# Tuning an antibody Fv against a helix-turn-helix protein

The target, an HTH cro/C1-type domain-containing protein from Comamonadaceae (possibly just one domain of it): MKAAEWIDKVKAARGWETDYKVAKELGITRNAISNFRGGRSQTMDEGTALKVAHALGIEPAGIIIDQVAERSKDEGLRTALHKAAAGLGLYIM

The starting Fv: VH: QVQLVQSGAEVKKPGASVKVSCKASGYTSTYYIIHWVRQAPGQGLEWMGETYMITGLTTYNEKFKGKATMTRDTSTSTAYMELSSLRSEDTAVYYCTIYDYKRRALAYWGQGTLVTVSS VL: DIVMTQTPLSLSVTPGQPASISCRSSQSLDDPVIGGGVEWYLQKPGQSPKLLIYKVSNRDSGVPDRFSGSGSGTDFTLKISRVEAEDVGVYYCFQGQVGIPTFGQGTKLEIK

The two are predicted to dock like this:
């Protein structure tokens, strides 16, 4: 999944209605979220991914694996990483 | 074997404070979250807040902001909840519980700490 | 806040008979990526709550197979196929997926 999609899940899960509120609660910059939405940064770094995992109550390793898969251009590796994420309860199509 | 051992029952007068402890042992995950749940006498369960034990990040139920302060000590695997300006309505059993990421559920519960507020 | 509404609030059952408890959320709890989540907890008299069912339908370790959970969207059900005396207590549904975590009101199960 793209970083912007993860941010939208955090907004829904926590009831944080604005990207400003999300940035403040996660301790990330508003520019980071703007970059996710504008496509300038399509994935989160490990620190941001950890904060999102905590906010969603999901296994941190699962979201980190998803973000590595999202950055991968090798379809075999993406498939293997999505399978690993499914073993941690994340079902990325 | 996962255990949550809470501090003993407390009797307090109105206006006092109390600090309940919750010591976790045997939990093998790198990450865990301690939740606090209250139960007034004869009443249901009410979620109060959570503390991410690695970071200390805490989220409160708005109802308990200003009443409850949740902290932790990572060196002892102990979570704390302090209740300030106690009133008779704060009389309840207070539970700590571990959120298990695999089950995504409150899988392990402390024995509860009865806090009684009476004049 | 998400409201979890349980029905009935009290249930008196003859041993060996089935029981069914409904839980309705004020909005959908479905999530196609991380999965939907309602949990069921049993608090037996004088005890701490204990996890029965997680992720809608998964029994926790040591929970008898006469307990089953089902549902999706806003409607969830806990069923006990044959109630036993040890099943006495208060059953809570719970969501920790949307907004702050919230419990249902509880359903007190008694033996008739």
């Amino acid at each position: 999944m793209k970083a912007a999609e993860w941010i939208d899940k955090v907004k829904a899960a926590r009831g944080w209605e604005t990207d400003y509120k999300v940035a403040k609660e996660l301790g990330i910059t508003r520019n980071a979220i703007s970059n996710f939405r504008g496509g300038r940064s399509q994935t989160m770094d490990e620190g941001t991914a950890l904060k999102v995992a905590h906010a969603l109550g999901i296994e941190p390793a699962g979201i980190i694996i998803d973000q590595v898969a999202e950055r991968s251009k090798d379809e075999g590796l993406r498939t293997a990483l999505h399978k690993a994420a499914a073993g941690l309860g994340l079902y990325i199509m | 074997q996962v255990q949550l051992v809470q501090s003993g029952a407390e009797v307090k007068k109105p206006g006092a404070s109390v600090k309940v402890s919750c010591k976790a042992s045997g939990y093998t995950s790198t990450y865990y979250i301690i939740h606090w749940v209250r139960q007034a006498p004869g009443q249901g369960l009410e979620w109060m807040g959570e503390t991410y034990m690695i970071t200390g990040l805490t989220t409160y139920n708005e109802k308990f902001k200003g009443k409850a302060t949740m902290t932790r000590d990572t060196s002892t695997s102990t979570a704390y909840m302090e209740l300030s300006s106690l009133r008779s309505e704060d009389t309840a059993v207070y539970y700590c519980t571990i959120y298990d990421y695999k089950r995504r559920a409150l899988a392990y519960w402390g024995q509860g700490t009865l806090v009684t507020v009476s004049s | 806040d998400i409201v979890m509404t349980q029905t009935p609030l009290s249930l008196s059952v003859t041993p060996g008979q089935p029981a069914s408890i409904s839980c309705r959320s004020s909005q959908s709890l479905d999530d196609p990526v991380i999965g939907g989540g309602v949990e069921w907890y049993l608090q037996k008299p004088g005890q701490s709550p204990k996890l029965l069912i997680y992720k809608v339908s998964n029994r926790d370790s040591g929970v008898p197979d006469r307990f089953s959970g089902s549902g999706s969207g806003t409607d969830f059900t806990l069923k006990i196929s044959r109630v036993e005396a040890e099943d006495v207590g208060v059953y809570y549904c719970f969501q920790g997926q949307v907004g702050i975590p919230t419990f249902g009101q509880g359903t007190k199960l008694e033996i008739k």

The site on the target combines helical residues, including K9, A13, R14, E25, L50, H54 and P60, with loop residues such as M1, W16, G57–E59 and G89–I92. Numbering is sequential along each chain. Antibody residues carry a VH or VL label, and unlabelled residues are the target's. All structures and binding outcomes here are computational estimates, and none has been measured. Each trial is compared with the parent, meaning the best design so far.

## CDR-L3, CDR-H3 and the H1 and L1 loops

Trial 1 makes VL G99H in CDR-L3. The glycine has no contacts to describe, because the starting Fv has no reliable docked structure. Predicted binding is improved, and this variant becomes the parent. VL H99 forms a backbone-to-backbone hydrogen bond with A13 and rests against G15. Glycine could make that bond too, so histidine may help by restraining the loop and adding contact surface.

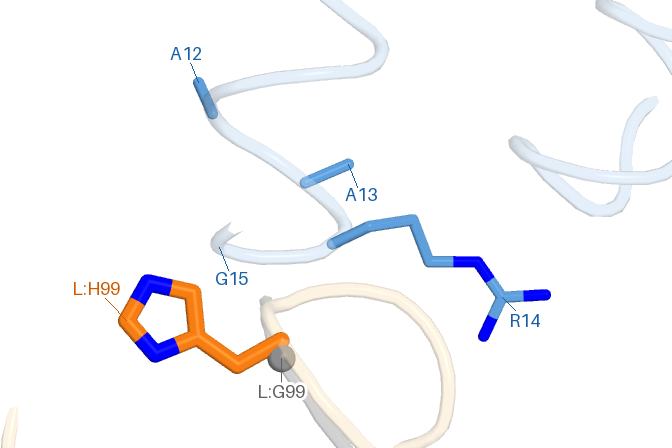
VL G99H beside A12, A13, R14 and G15, with the old side chain in gray, the new one in orange and target residues in blue. In every panel, a dashed line is a polar contact in that particular model; the text goes by what most predictions agree on, which may be fewer bonds.

Trial 2 combines VH Y101E + VL H99G. VH Y101, in CDR-H3, hydrogen-bonds to H54 and lies across G57, I58, E59 and P60, while VL H99 holds A13 and G15. The pair underperforms badly in silico and is dropped. No dependable binding mode remains. Restoring the starting glycine could be enough to explain that, so this trial cannot judge the glutamate.

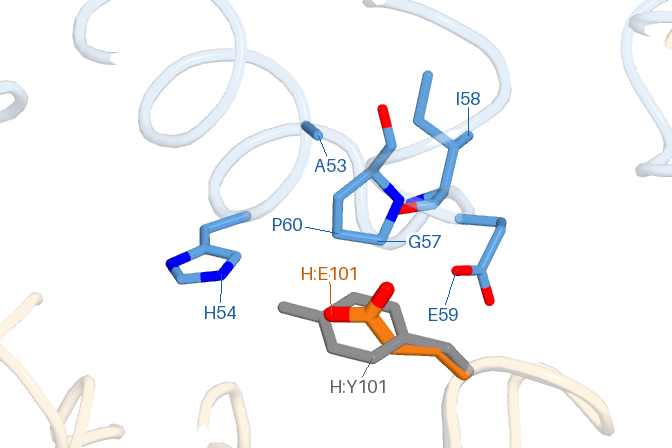
VH Y101E overlaid on the parent's pose, near H54 and G57–P60.

Trial 3 is VH Y31F, at a CDR-H1 tyrosine that leans on L50. Predicted binding is essentially unchanged, and the parent stays. The phenylalanine touches both L50 and P60, while VH Y52 loses its bond to the H54 backbone and VL V33 loses M1. The hydroxyl appears dispensable on this nonpolar patch.

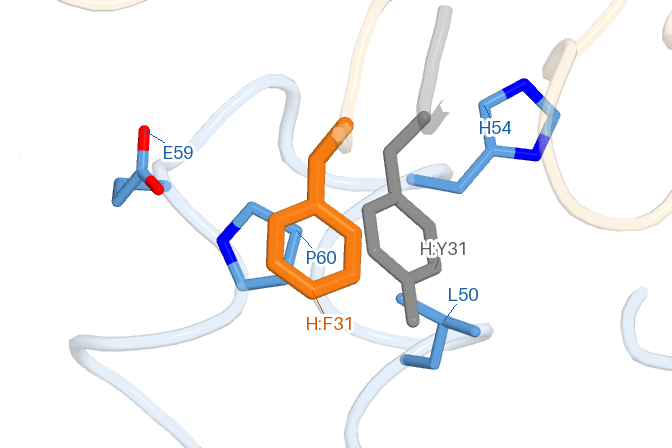
VH Y31F with L50, H54, E59 and P60.

Trial 4 pairs VL V33F + VL H99G. VL V33, in CDR-L1, touches M1 and K9 and shares a backbone hydrogen bond with Y91; VL H99 again has A13 and G15. The combination is predicted to weaken binding sharply and is discarded. The model cannot place this Fv with confidence. As with the other designs carrying VL G99, the glycine is a suspect, which leaves the phenylalanine's own effect unknown.

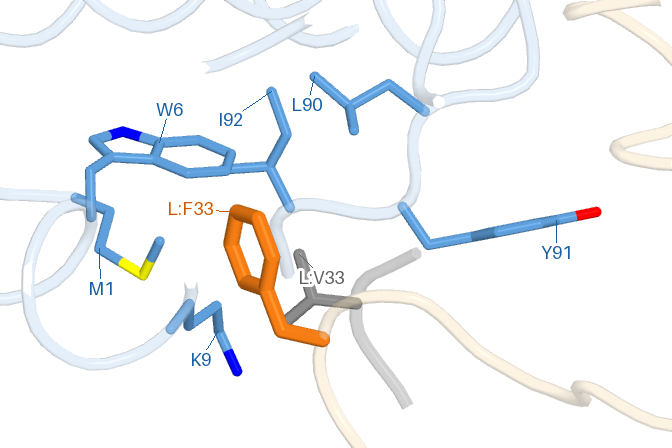
VL V33F among M1, W6, K9 and L90–I92.

## CDR-H2 and the flanking loops

Trial 5 makes VH Y52H in CDR-H2. The tyrosine sits against H54 and hydrogen-bonds to R14 and to the backbone of H54 and A55. The variant outperforms the parent in silico and replaces it. VH H52 still lies against H54 and hydrogen-bonds to it, but gives up the tyrosine's other bonds. A compact polar ring may simply fit better here, even with fewer partners.

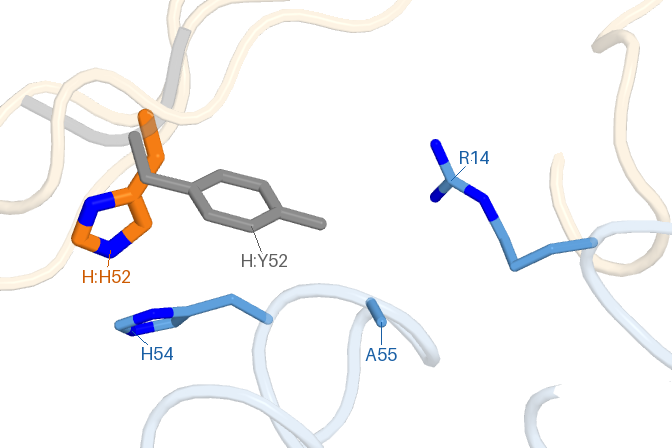
VH Y52H next to R14, H54 and A55.

Trial 6 is VH R104Y, at a CDR-H3 arginine that lies against G57 and I58. Predicted binding is greatly reduced, so the arginine stays. The variant yields no trustworthy complex. A rigid ring may not fit where a flexible chain does, or the positive charge may matter; the contacts do not distinguish these.

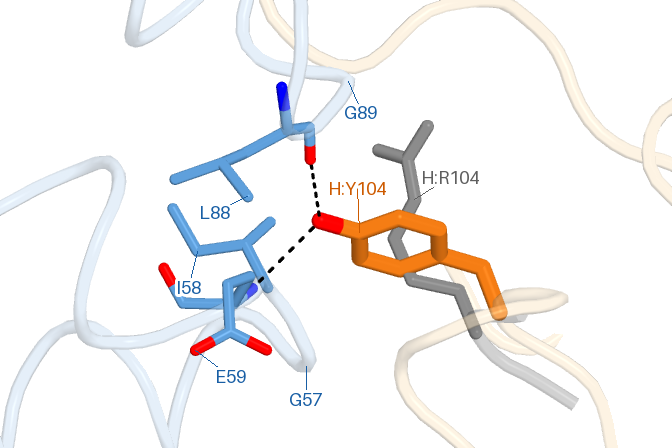
VH R104Y near G57–E59, L88 and G89.

Trial 7 tries VL V33L alone, at the valine that touches M1 and K9 and pairs with the Y91 backbone. It ties with the parent by the score and is not kept. Leucine preserves the Y91 bond and the K9 contact, trading M1 for W6 and L90. Elsewhere, VH E50 gains a hydrogen bond to H54, and VH L57 reaches L26 and K51. These extra contacts bring no net benefit, and either aliphatic side chain seems adequate.

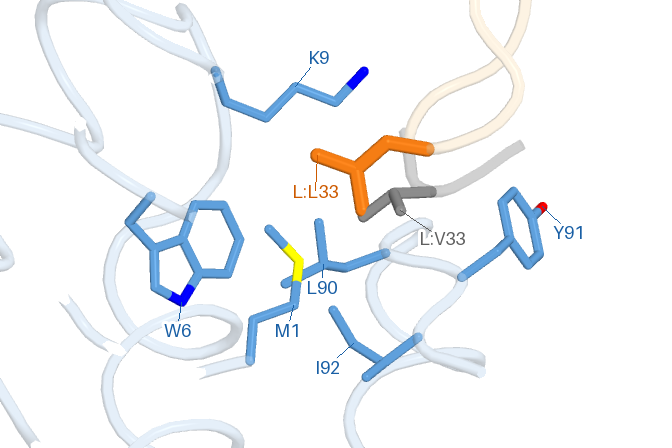
VL V33L with M1, W6, K9 and L90–I92.

## CDR-H3 and the G57–P60 stretch

Trial 8 combines VH Y99W + VH Y101R. VH Y99 rests on G57 and hydrogen-bonds to its backbone, and VH Y101 covers G57 through P60. Together they are far inferior by the score, and neither is retained. The docking becomes unreliable. Tryptophan removes a hydroxyl and adds bulk while arginine adds charge, and their effects cannot be separated here.

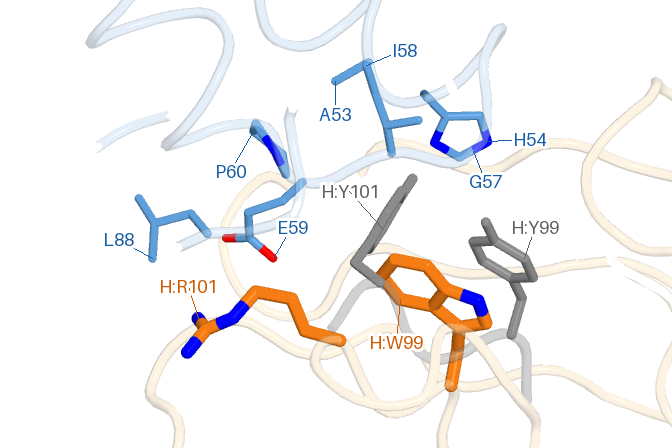
VH Y99W + VH Y101R near H54, G57–P60 and L88.

Trial 9 isolates VH Y101E, replacing the ring over G57–P60. This is predicted to diminish binding severely, and the parent stands. Even with VL H99 present, there is no credible docked structure. A carboxylate is probably costly to bury against I58 and P60, and nearby E59 may add repulsion.

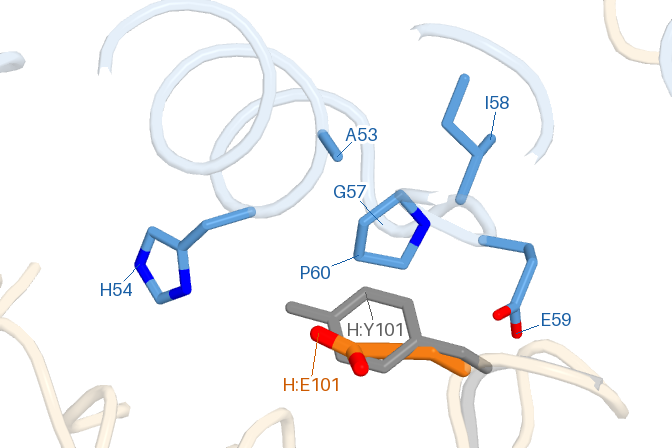
VH Y101E beside A53, H54 and G57–P60.

Trial 10 tests VH Y101R alone, at the same tyrosine over G57–P60. It underperforms by a wide margin in silico and is set aside. Again the Fv finds no convincing position. Arginine might have paired with E59, but both charges fare poorly, which suggests that this spot prefers an uncharged side chain. This substitution would also be enough to account for trial 8.

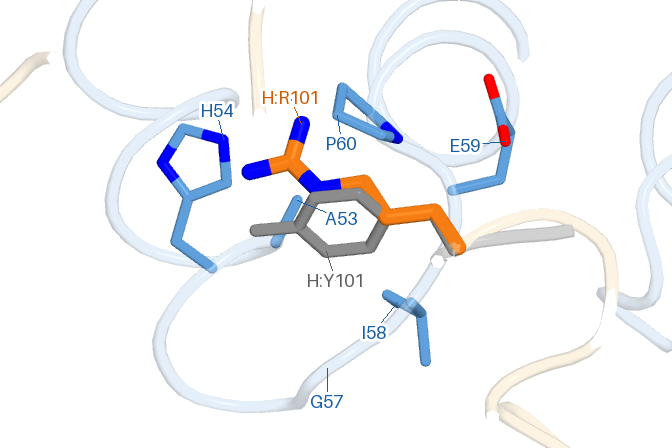
VH Y101R superimposed on the parent's pose, with A53, H54 and G57–P60.

Trial 11 puts VH Y101L against the same stretch. Predicted binding holds about level, and the tyrosine stays. Leucine keeps G57, I58 and E59 but no longer reaches P60. Nonpolar cover appears to matter more than aromaticity.

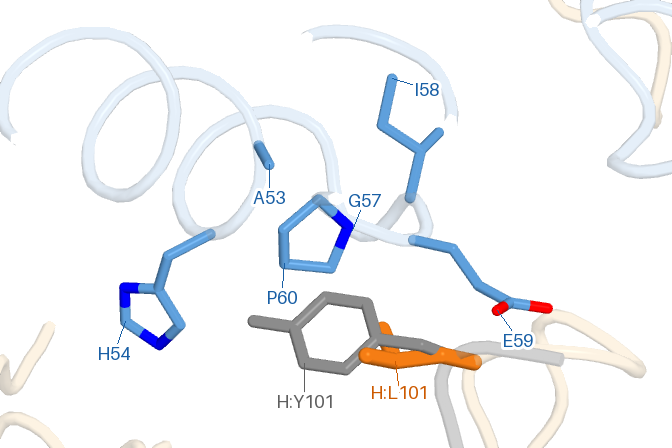
VH Y101L alongside A53, H54 and G57–P60.

## Around H54 and K9

Trial 12 is VH H52L, replacing the histidine that touches and hydrogen-bonds to H54. Predicted binding is reduced, so the histidine remains. Leucine contacts L50 and H54 but cannot form the side-chain bond, and VH T59 loses its bond to R14. VH E50 picks up H54 and VH L57 picks up L26 and K51, without making up the difference. With tyrosine and leucine both behind histidine, the position seems to favor a small ring that can hydrogen-bond.

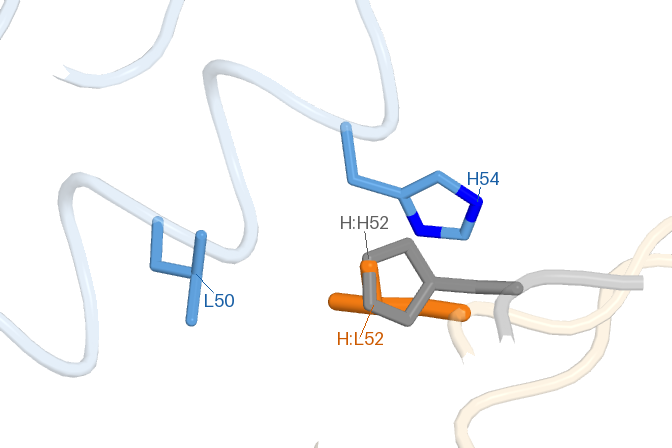
VH H52L against L50 and H54.

Trial 13 makes VL P32L, at a CDR-L1 proline that only grazes Y91. The substitution is predicted to weaken binding drastically and is dropped. No well-defined complex emerges, which so slight a contact does not explain. Proline may be shaping the loop so that its neighbors can reach K9 and Y91.

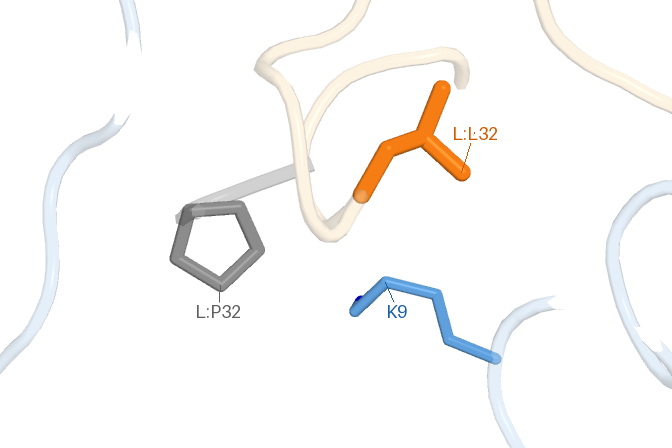
VL P32L laid onto the parent's pose, near K9.

Trial 14 returns to the tyrosine over G57–P60 with VH Y101V. The variant performs much like the parent in silico and is not adopted. Valine touches only I58 and E59, yet that seems sufficient. Tyrosine, leucine and valine all serve where glutamate and arginine do not, pointing to polarity rather than size as the main constraint.

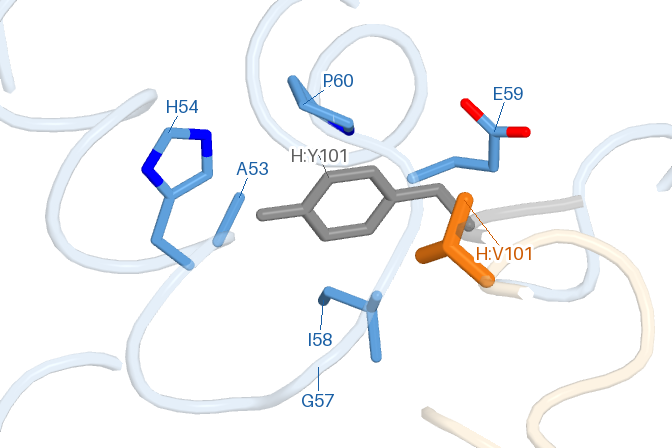
VH Y101V with A53, H54 and G57–P60.

Trial 15 is VL D31E, at a CDR-L1 aspartate that forms a salt bridge with K9. It is predicted to boost binding and becomes the parent. Glutamate keeps the salt bridge and also lies against the lysine, while VL I34 gains a contact with L56. The extra methylene probably lets the charges pair more comfortably while adding some packing.

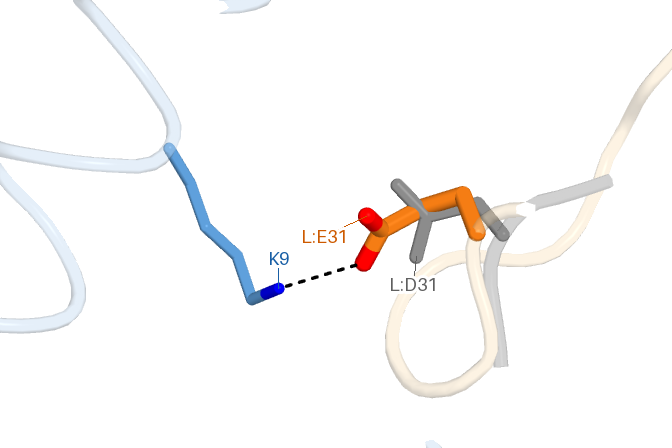
VL D31E and its partner K9.

## CDR-H1, CDR-H2 and the helical face

Trial 16 makes VH Y31L, where the tyrosine now touches both L50 and P60. The result is inferior by the score, and the parent is retained. Leucine holds only P60. VH T59 also loses its bond to R14, VH R104 loses I58 and VL V33 loses M1. VH T55 and VH L57 gain contacts with L50 and L26 respectively, and VH K65 approaches the like-charged K21. Since phenylalanine was tolerated, an aromatic ring is likely what spans L50 and P60.

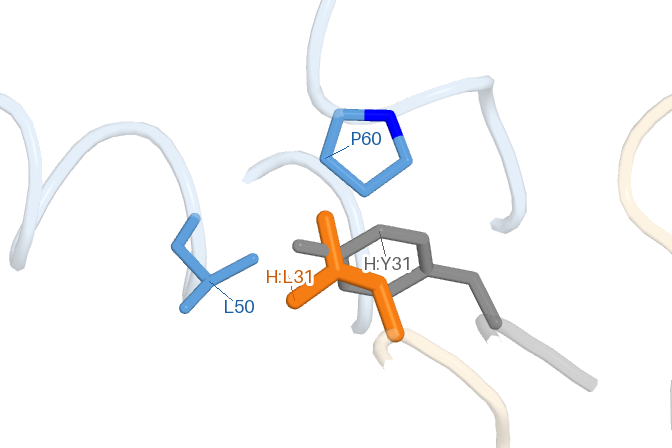
VH Y31L near L50 and P60.

Trial 17 is VH T55A, at a CDR-H2 threonine with no consistent target contact. Predicted binding is improved, and the alanine is carried forward. It settles against H54, and VH Y101 regains its hydrogen bond to that residue, although VL I34 loses I58. Trimming the branched side chain may let the loop sit closer to the helix.

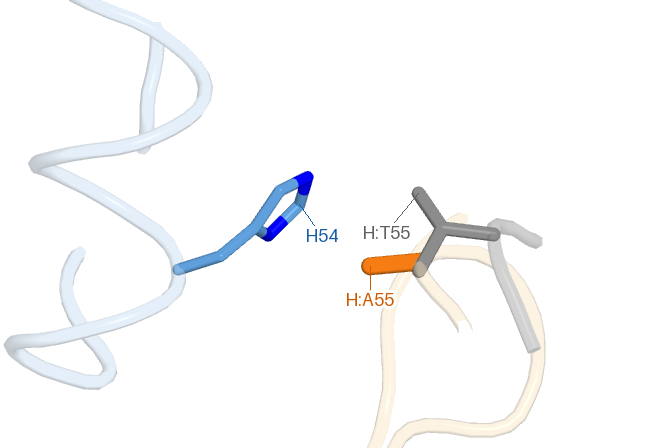
VH T55A beside H54.

Trial 18 combines VH T59W + VL I100P. VH T59, in CDR-H2, hydrogen-bonds to R14, while VL I100, in CDR-L3, has no lasting contact with the target. The pair is predicted to strengthen binding, and both are kept. The tryptophan lies against R14, W16 and A55 and hydrogen-bonds to E25, while the proline still makes no regular contact. VH L57 gains H54 and VL I34 recovers I58; VH Y101 stops packing against H54, and VH K65 moves near K21. The indole's broad footprint is an appealing explanation, but proline could also stiffen CDR-L3, and neither substitution is tested alone.

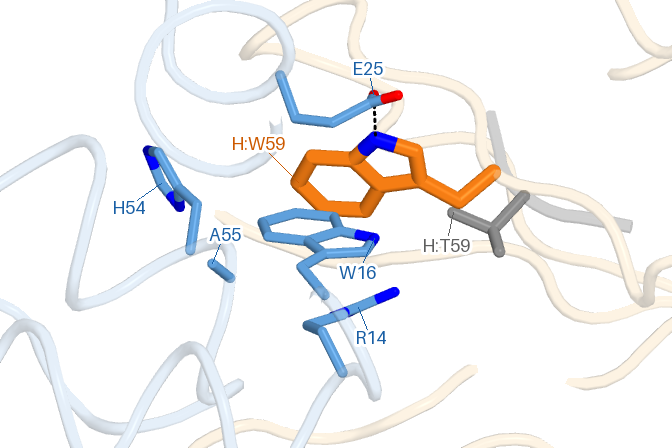
VH T59W with R14, W16, E25, H54 and A55.

## The assembled interface

The best design overall comes from trial 18: VH: QVQLVQSGAEVKKPGASVKVSCKASGYTSTYYIIHWVRQAPGQGLEWMGETHMIAGLTWYNEKFKGKATMTRDTSTSTAYMELSSLRSEDTAVYYCTIYDYKRRALAYWGQGTLVTVSS VL: DIVMTQTPLSLSVTPGQPASISCRSSQSLDEPVIGGGVEWYLQKPGQSPKLLIYKVSNRDSGVPDRFSGSGSGTDFTLKISRVEAEDVGVYYCFQGQVHPPTFGQGTKLEIK

It carries VH Y52H + T55A + T59W and VL D31E + G99H + I100P. It far outperforms the starting Fv in silico, and its interface is modelled with confidence.

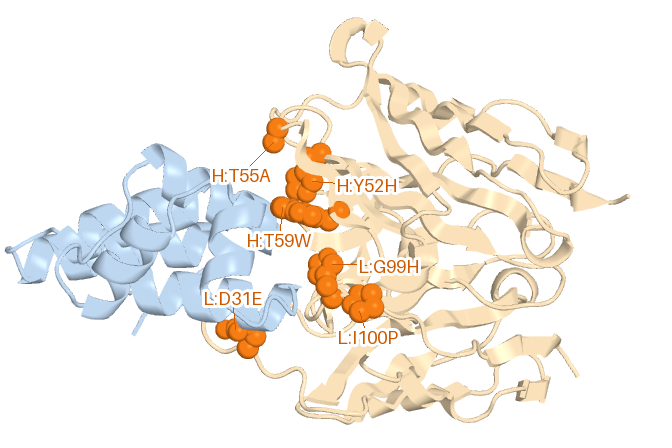
The whole final complex, with the target in pale blue, the Fv in pale orange and side chains that differ from the start as orange spheres.

## What this target wants

The predictions favor close packing around H54, with a compact polar ring at VH 52 and a small side chain at VH 55. They favor an aromatic at VH 31 across L50 and P60, and an uncharged, hydrophobic residue at VH 101 over G57–P60. VH Y99 and VH R104 support that same stretch.

Around A13 and R14, they favor histidine at VL 99, which in the final model bonds to the A13 backbone and to R14. R14 also pairs with VH E50 and lies against VH W59, a residue supported only together with VL P100. At K9, they favor glutamate at VL 31, followed by proline at VL 32 and valine or leucine at VL 33, whose backbone pairs with Y91.

The things to avoid, by these predictions, are either charge at VH 101, glycine at VL 99, tyrosine at VH 104, and leucine at VH 31, VH 52 or VL 32.